# Fitting a nanobody to a bacterial transposase

The target is a protein from Gammaproteobacteria annotated as a transposase and inactivated derivative, and the sequence used here may be one domain of it. The site is a mostly helical surface that includes a short connecting loop.

Target sequence: MDNFKNTDFNALARSQTSIQMKMRLLALAHFQDGKSRTQISQFLKVSRTSVNKWVHVYLTEGLAGLQEKPRTGSTHIY

The binder is a nanobody (VHH) of 114 residues, with three binding loops, CDR1 to CDR3, on a framework.

Starting design: QVQLVESGGGLVQVGGSLRLSCVVSGSISDDYNVGWYRQAPGKRREMVADIGADGSAYYAGSVKGRFTISRDNAKKTSYLQMNNVKPEDTGVYYCRLDSSPVYWGQGTQVTVSS

In silico complex, binder last:
């Protein structure tokens, strides 16, 4: 959790080429600013479930956990 | 019109147990996470545990295996069960409602004595 407070998610998002990664990092920037998952979902026009997953994954796995991954439920698409 | 009231804090011996409660009053949808945070003297407030409406829980590494977060949506209450407490668990514990807007409780003091 200490690394979360010191991380500049806006700068990290600006350096990304992936739109999905940019969205996840912007969500975390808002969360760091004290916004709720509900508020973030409204700001970014994404589901609250997605925001909750991104926050949970970051808190558990850090930046490595946020990397783009194959969609759940598709075994032939990586 | 939404209020959060923490209770259950107090003095507890090292190795002991304590259960904190956070009761939500007022009209609000159920689609929110409840977070428990703590602040020790001279330190910043930190997330200790977090639980979604579906029961999915996160724990900070420093408390994983010792603390359990739960919620009863019918009673609009979240619980933080603190087991095997350590001196570093001393602090003011706050619940946070992850809603729009965000709500915080006033805090309940937990003091771990050796």
């Amino acid at each position: 959790m200490d690394n979360f407070k010191n991380t500049d998610f806006n700068a990290l998002a600006r350096s990304q080429t992936s739109i999905q990664m940019k969205m996840r990092l912007l969500a975390l920037a808002h969360f760091q600013d004290g916004k709720s998952r509900t508020q973030i979902s409204q700001f970014l026009k994404v589901s609250r479930t997605s925001v909750n997953k991104w926050v949970h994954v970051y808190l558990t796995e850090g930046l490595a956990g946020l990397q783009e991954k194959p969609r759940t439920g598709s075994t032939h698409i990586y | 019109q939404v209020q959060l009231v923490e209770s259950g804090g107090g003095l507890v011996q090292v190795g002991g147990s304590l259960r904190l409660s956070c009761v939500v009053s007022g009209s609000i949808s159920d689609d929110y996470n409840v977070g428990w945070y703590r602040q020790a003297p001279g330190k910043r407030r930190e997330m200790v545990a977090d639980i979604g409406a579906d029961g999915s829980a996160y724990y900070a590494g420093s408390v994983k295996g010792r603390f359990t977060i739960s919620r009863d949506n019918a009673k609009k209450t979240s619980y933080l069960q603190m087991n095997n407490v350590k001196p570093e668990d001393t602090g003011v514990y706050y619940c946070r409602l992850d809603s729009s807007p965000v709500y915080w409780g006033q805090g309940t003091q937990v003091t771990v004595s050796s």

Residues are numbered sequentially along each chain, not by an antibody scheme. All structures and effects on binding below are a model's best guesses, not measurements. Each design makes one mutation in the running best, which at first is the starting design.

## The loops facing target R37 and R48

Problem. Binder D31, in CDR1, makes a salt bridge and a backbone hydrogen bond with target R48. In what direction, if any, would D31Y move predicted binding?

Solution. Downward. The model cannot place the mutant with confidence, so its contacts are unknown. Either the lost charge or the bulk of the ring could be responsible.

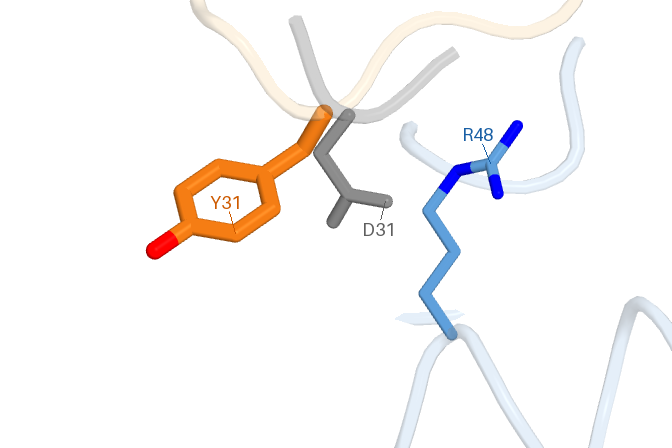
D31Y laid onto the earlier pose beside target R48, with the old side chain gray, the new one orange and target residues blue. In every panel, a dashed line is a polar contact in that particular model; the discussion ignores those that don't recur across predictions.

Problem. Binder D50, in CDR2, forms a salt bridge with target R37. Is D50Y expected to enhance or reduce affinity?

Solution. It is expected to reduce it greatly, and no reliable pose emerges. Tyrosine cannot balance the arginine's positive charge, which probably matters at this spot.

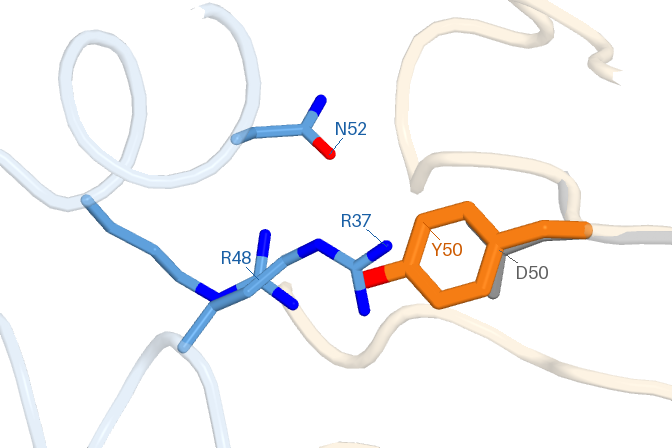
D50Y laid onto the earlier pose, with target R37, R48 and N52.

Problem. Binder R96, in CDR3, hydrogen-bonds to the backbone of target G34 and K35, while lying near the like charge of target R37. Could you say whether R96L is favourable for binding?

Solution. It is predicted to be very unfavourable, leaving the binder's placement uncertain. Leucine removes the possible repulsion, but its side chain donates no hydrogen bonds, and those appear to count for more.

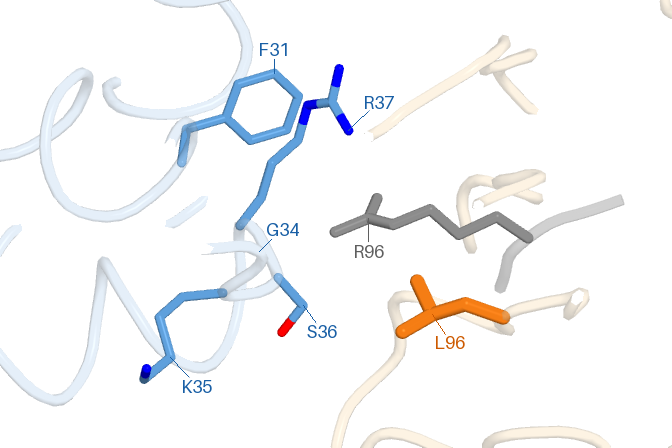
R96L with target F31 and the stretch from G34 to R37.

Problem. Binder Y32, in CDR1, only grazes target R48. True or false: compared with the running best, Y32V changes predicted binding very little.

Solution. True. Valine lightly brushes target T38 and R48, so the ring seems to contribute little. Binder D31 loses its salt bridge to target R48 at no evident cost, suggesting that charge alone does not explain D31Y.

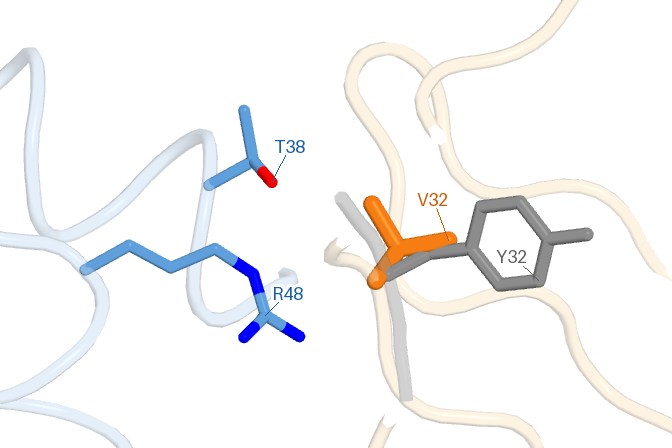
Y32V with target T38 and R48.

Problem. Binder D50 pairs with target R37, and asparagine is its uncharged counterpart of similar size. How would you describe the impact of D50N on binding?

Solution. Strongly negative, by prediction, with no dependable pose. Since both a large and a closely matched neutral side chain fare badly, the negative charge is probably what position 50 needs.

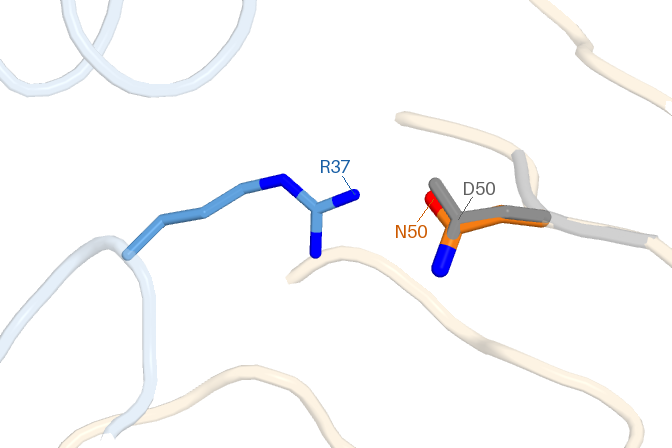
D50N laid onto the earlier pose, with target R37.

Problem. Binder R96 reaches the backbone of target G34 and K35, close to the positive target R37. Could reversing its charge with R96D cost the binder some of its grip?

Solution. Yes, the predicted grip loosens sharply, and the model settles on no clear pose. Aspartate might attract target R37, but it is short and cannot donate hydrogen bonds to backbone carbonyls. As with leucine, losing that link is the likely trouble.

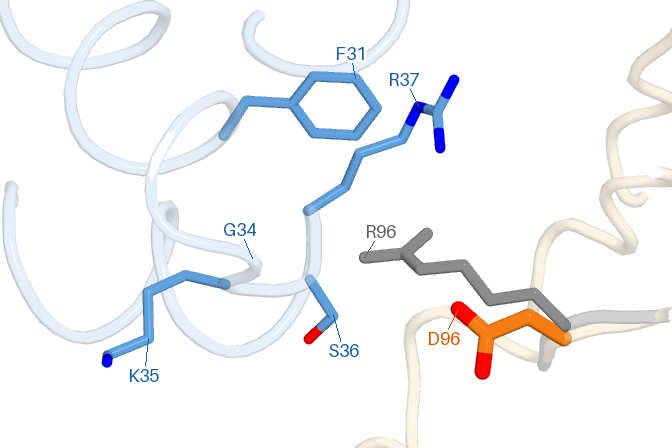
R96D with target F31 and the stretch from G34 to R37.

## CDR3 along target S36 to Q39

Problem. Binder V102 rests against target S36. Which way, if either, would V102H move predicted binding?

Solution. Downward. No trustworthy pose is available to show why, though a larger, polar ring may fit poorly where the compact valine sits. The starting design remains the running best.

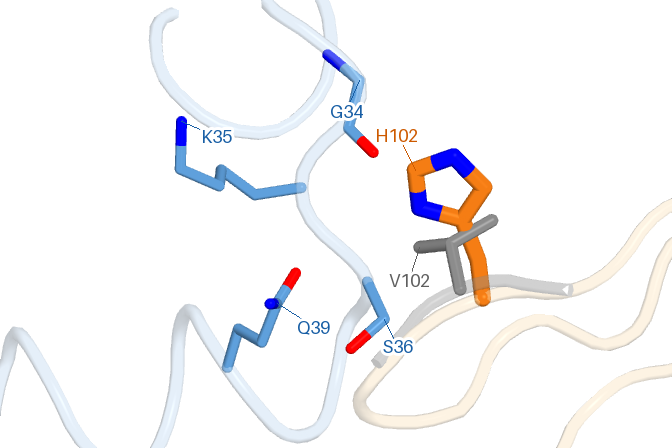
V102H with target G34, K35, S36 and Q39.

Problem. Binder S100 lies against target T38. Is S100D expected to be affinity-enhancing or affinity-reducing?

Solution. It is expected to be enhancing, and S100D is carried forward. The aspartate touches target T38 and Q39 and hydrogen-bonds to Q39. Elsewhere, binder D50 and Y58 engage target H56, and binder D98 gains a backbone hydrogen bond to target T38. Binder D31 loses its backbone bond to target R48, and framework M47 leaves target L59. The gain may come from this resettling, or from added negative charge near a basic surface.

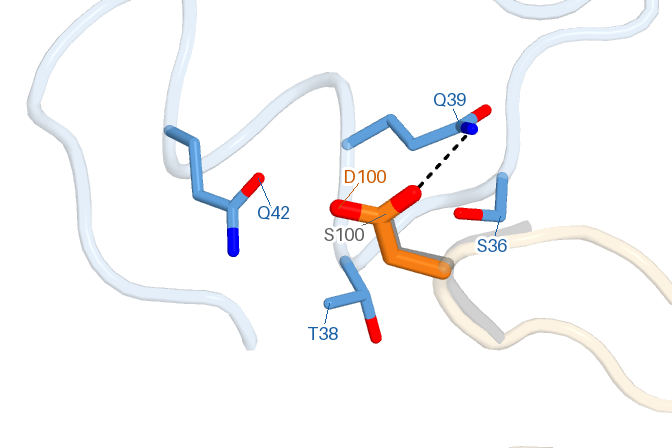
S100D with target S36, T38, Q39 and Q42.

Problem. Binder P101 makes only slight contact with target Q39. Would P101E be a favourable change for binding?

Solution. Yes, it is predicted to be favourable, and it joins S100D in the running best. The glutamate merely skims target S36 and Q39, so direct contacts do not explain the gain. Binder R44, in the framework, now hydrogen-bonds to target N6, and the D31 and M47 contacts just lost return. Meanwhile binder R96, D98 and D100 lose hydrogen bonds to target G34, T38 and Q39, respectively. A freer backbone or the extra negative charge may help.

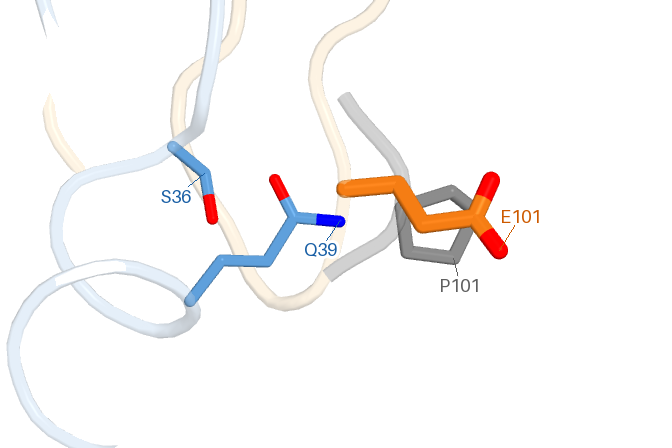
P101E with target S36 and Q39.

Problem. Binder D98 nestles against target S36 and R37, bridges the charges of R37 and R48, and forms backbone hydrogen bonds with both arginines. True or false: D98E changes predicted binding very little.

Solution. False; predicted binding deteriorates. Glutamate keeps both salt bridges but loses the backbone bond to target R48. Binder D31 also lets go of target R48, and binder N33 loses its hydrogen bond to target N52. Despite some new CDR2 packing, the extra methylene seems to upset a closely spaced network.

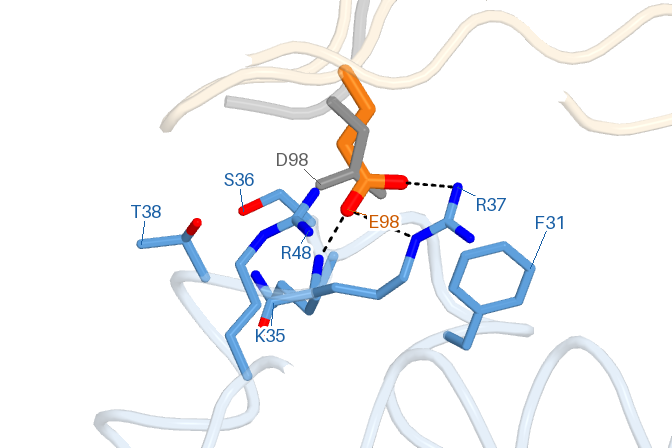
D98E with target F31, K35 to T38, and R48.

## Around target R48, H56 and the connecting loop

Problem. Binder A57, in CDR2, hardly meets target H56. What impact would A57G have on binding?

Solution. A negligible one, the model suggests. Glycine makes the same faint contact, so the methyl group appears dispensable.

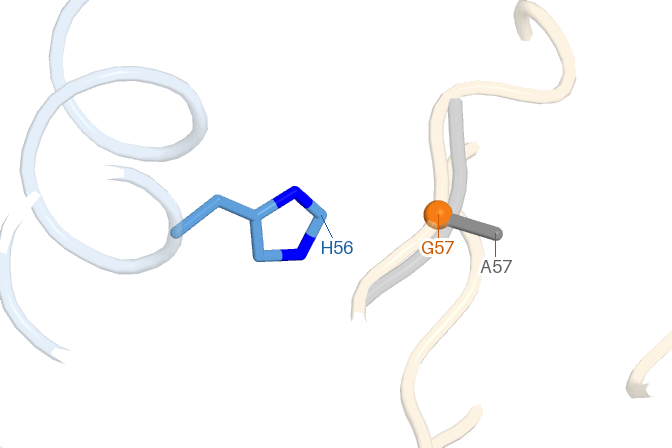
A57G with target H56.

Problem. Binder Y32 sits at the fringe of target R48. Could Y32D cost the binder some of its grip?

Solution. No, the predicted grip stays about as before. Aspartate remains on the fringe and forms no salt bridge, while binder R44 loses its hydrogen bond to target N6. With valine also tolerated, this side chain seems too peripheral to matter much.

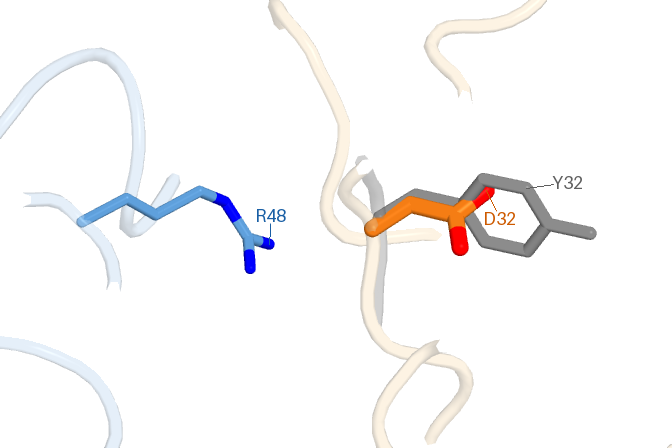
Y32D with target R48.

Problem. In the running best, binder D100 makes a backbone hydrogen bond with target S36. In what direction, if any, would restoring serine with D100S move predicted binding?

Solution. It stays about where it is. Serine keeps that bond, as contacts elsewhere shuffle: binder Y58 trades target L59 for T60, and binder S56 releases target N52, among other shifts. The aspartate's earlier benefit apparently depends on context, perhaps because binder E101 now supplies a nearby negative charge. The running best keeps D100.

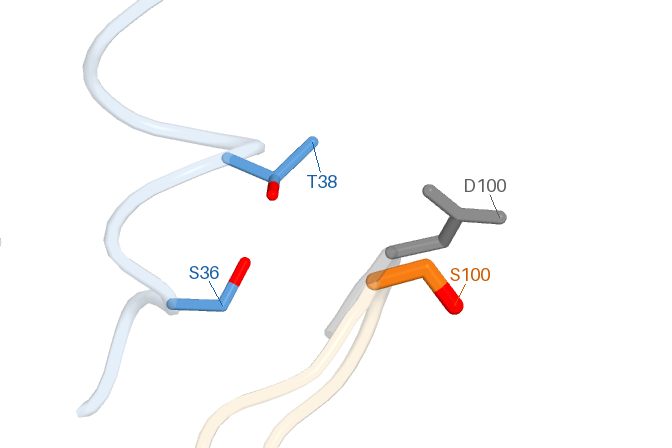
D100S with target S36 and T38.

Problem. Binder R96 now leans on target F31 and hydrogen-bonds to the backbone of target K35, still near target R37. Is R96W expected to enhance or reduce affinity?

Solution. It is expected to reduce it. Tryptophan keeps the contact with target F31 and removes the like charge, but loses the hydrogen bond. Packing alone appears not to replace the arginine's link to the backbone.

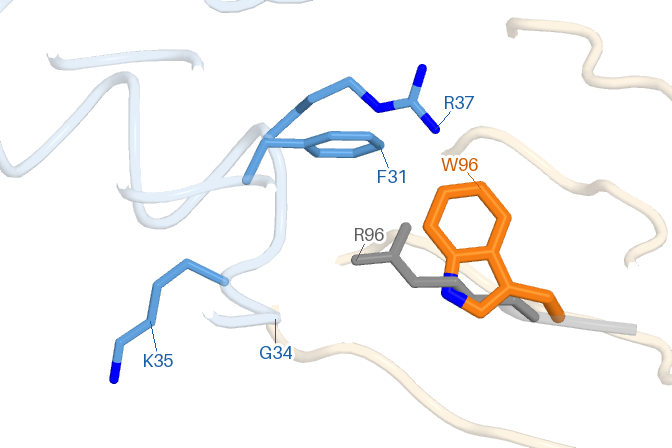
R96W with target F31, G34, K35 and R37.

Problem. Binder Y58, in CDR2, lies across target H56 and L59. Could you say whether Y58T is favourable for binding?

Solution. The prediction is unfavourable. Threonine touches and hydrogen-bonds to target H56 but no longer reaches L59. Binder M47 also loses target F31, and hydrogen bonds from binder D31 and R44 disappear. The broad ring probably supports this side of the interface better than a small polar group can.

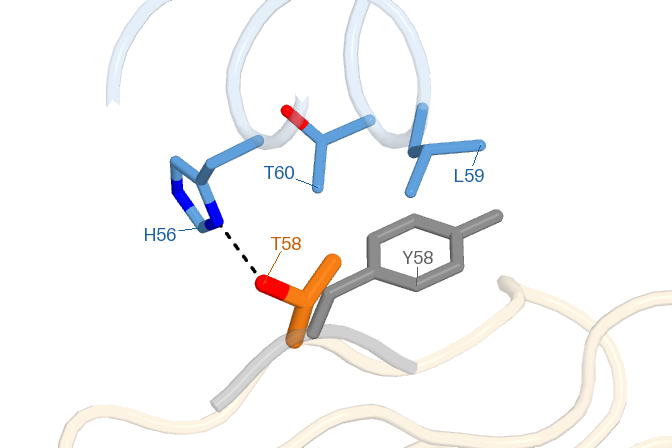
Y58T with target H56, L59 and T60.

Problem. Binder S99, in CDR3, has backbone hydrogen bonds with target S36 and T38. True or false: S99Q leaves predicted binding almost unchanged.

Solution. True. Glutamine keeps both bonds, as is plausible for contacts made through the main chain. Binder D31 loses its backbone bond to target R48 without a clear penalty.

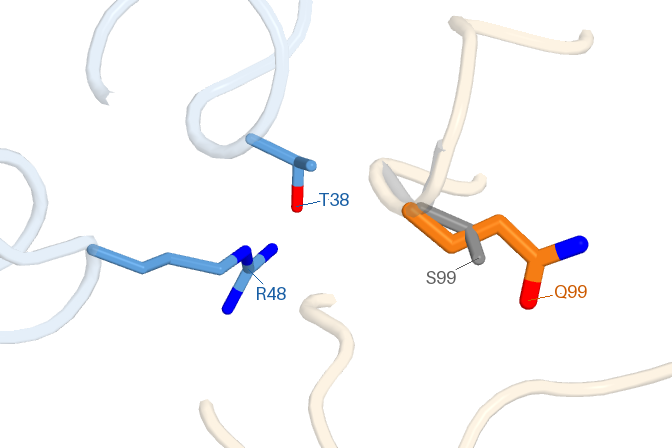
S99Q with target T38 and R48.

Problem. Binder S99 holds target S36 and T38 through its backbone. How would you describe the impact of the branched threonine in S99T?

Solution. Negligible, according to the model. Both bonds persist. Binder R45 gains a backbone bond to target K5, while binder D31 and D100 lose theirs to target R48 and S36. Position 99 seems to accept polar side chains of varied shape.

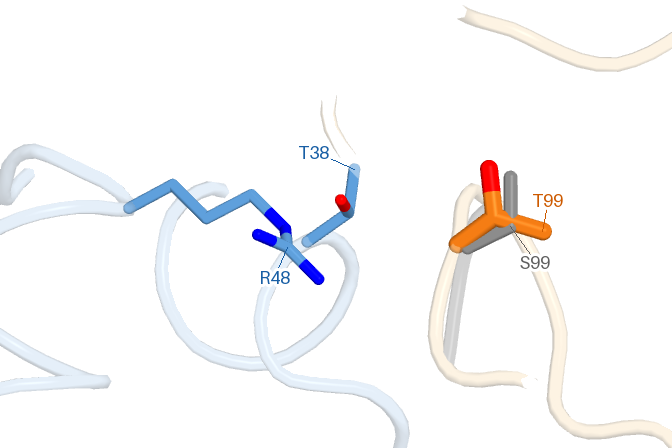
S99T with target T38 and R48.

Problem. Binder G52, in CDR2, has no lasting contact with the target. Could G52D cost the binder some of its grip?

Solution. No, the predicted grip tightens, and G52D is carried forward. The aspartate hydrogen-bonds to target N52, which binder S56 releases. Binder M47, D50 and Y58 gain packing against target V55, H56 and T60, respectively, while binder D31 loses both links to target R48. The new side chain probably helps seat CDR2 against this helix.

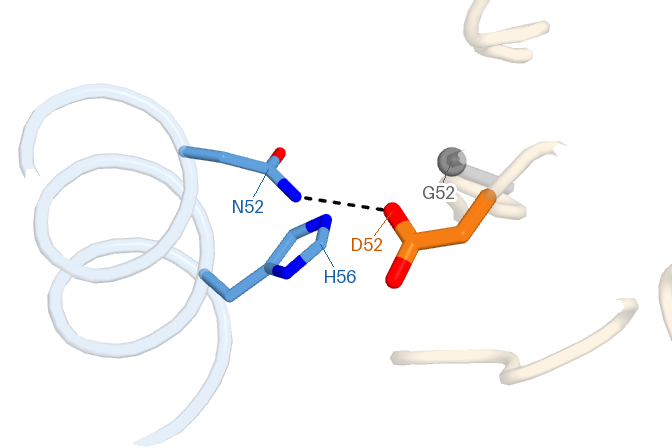
G52D with target N52 and H56.

Problem. Binder R96 still contacts target F31 and the backbone of target K35, near target R37. Which way, if either, would the charge-preserving R96K move predicted binding?

Solution. Downward. Lysine scarcely reaches target F31 and loses the bond to K35, and binder M47 leaves target V55. Regained contacts at binder D31 and S99 do not compensate. Taken with leucine, aspartate and tryptophan, this suggests that arginine's reach and flat, hydrogen-donating tip matter more than charge alone.

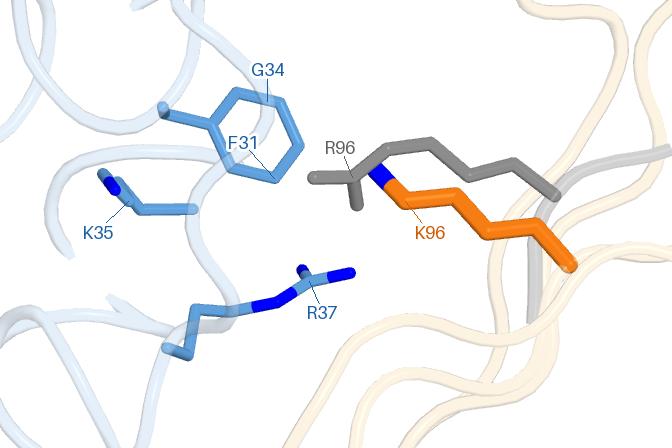
R96K with target F31, G34, K35 and R37.

## What the target wants

The best design overall carries G52D, S100D and P101E. It is predicted to bind far better than the starting design, with a confidently modelled interface.

Final design: QVQLVESGGGLVQVGGSLRLSCVVSGSISDDYNVGWYRQAPGKRREMVADIDADGSAYYAGSVKGRFTISRDNAKKTSYLQMNNVKPEDTGVYYCRLDSDEVYWGQGTQVTVSS

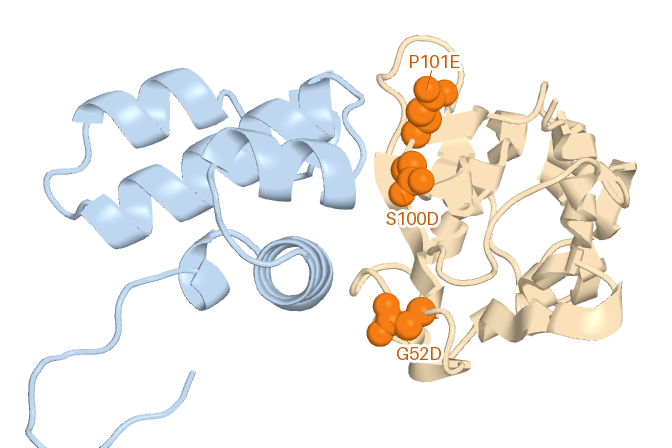
The whole final complex, with the target pale blue, the binder pale orange and side chains that differ from the start as orange spheres.

The predictions favor aspartates at binder positions 50 and 98, the first paired with target R37 and the second with both R37 and R48. They also favor arginine at binder 96, reaching target F31 and the K35 backbone despite the like charge nearby. Binder N33 contacts both target arginines and N52 in the final model, though it is never varied.

Around this core, the predictions favor a broad ring at binder 58 against the helix bearing target H56, an aspartate at binder 52 to bond with target N52, and a compact valine at binder 102 against target S36. Framework M47, also unvaried, covers target F31, V55 and L59. An acid at binder 100 or 101 helps, although D100 looks optional once E101 is present. Binder positions 32, 57 and 99 tolerate the substitutions tried.

The changes to avoid, by these predictions, are neutralizing binder D50, lengthening D98, replacing R96, shrinking Y58, and putting tyrosine at 31 or histidine at 102. Negative charge is no general remedy: it makes little difference at binder 32 and is strongly disfavored at 96.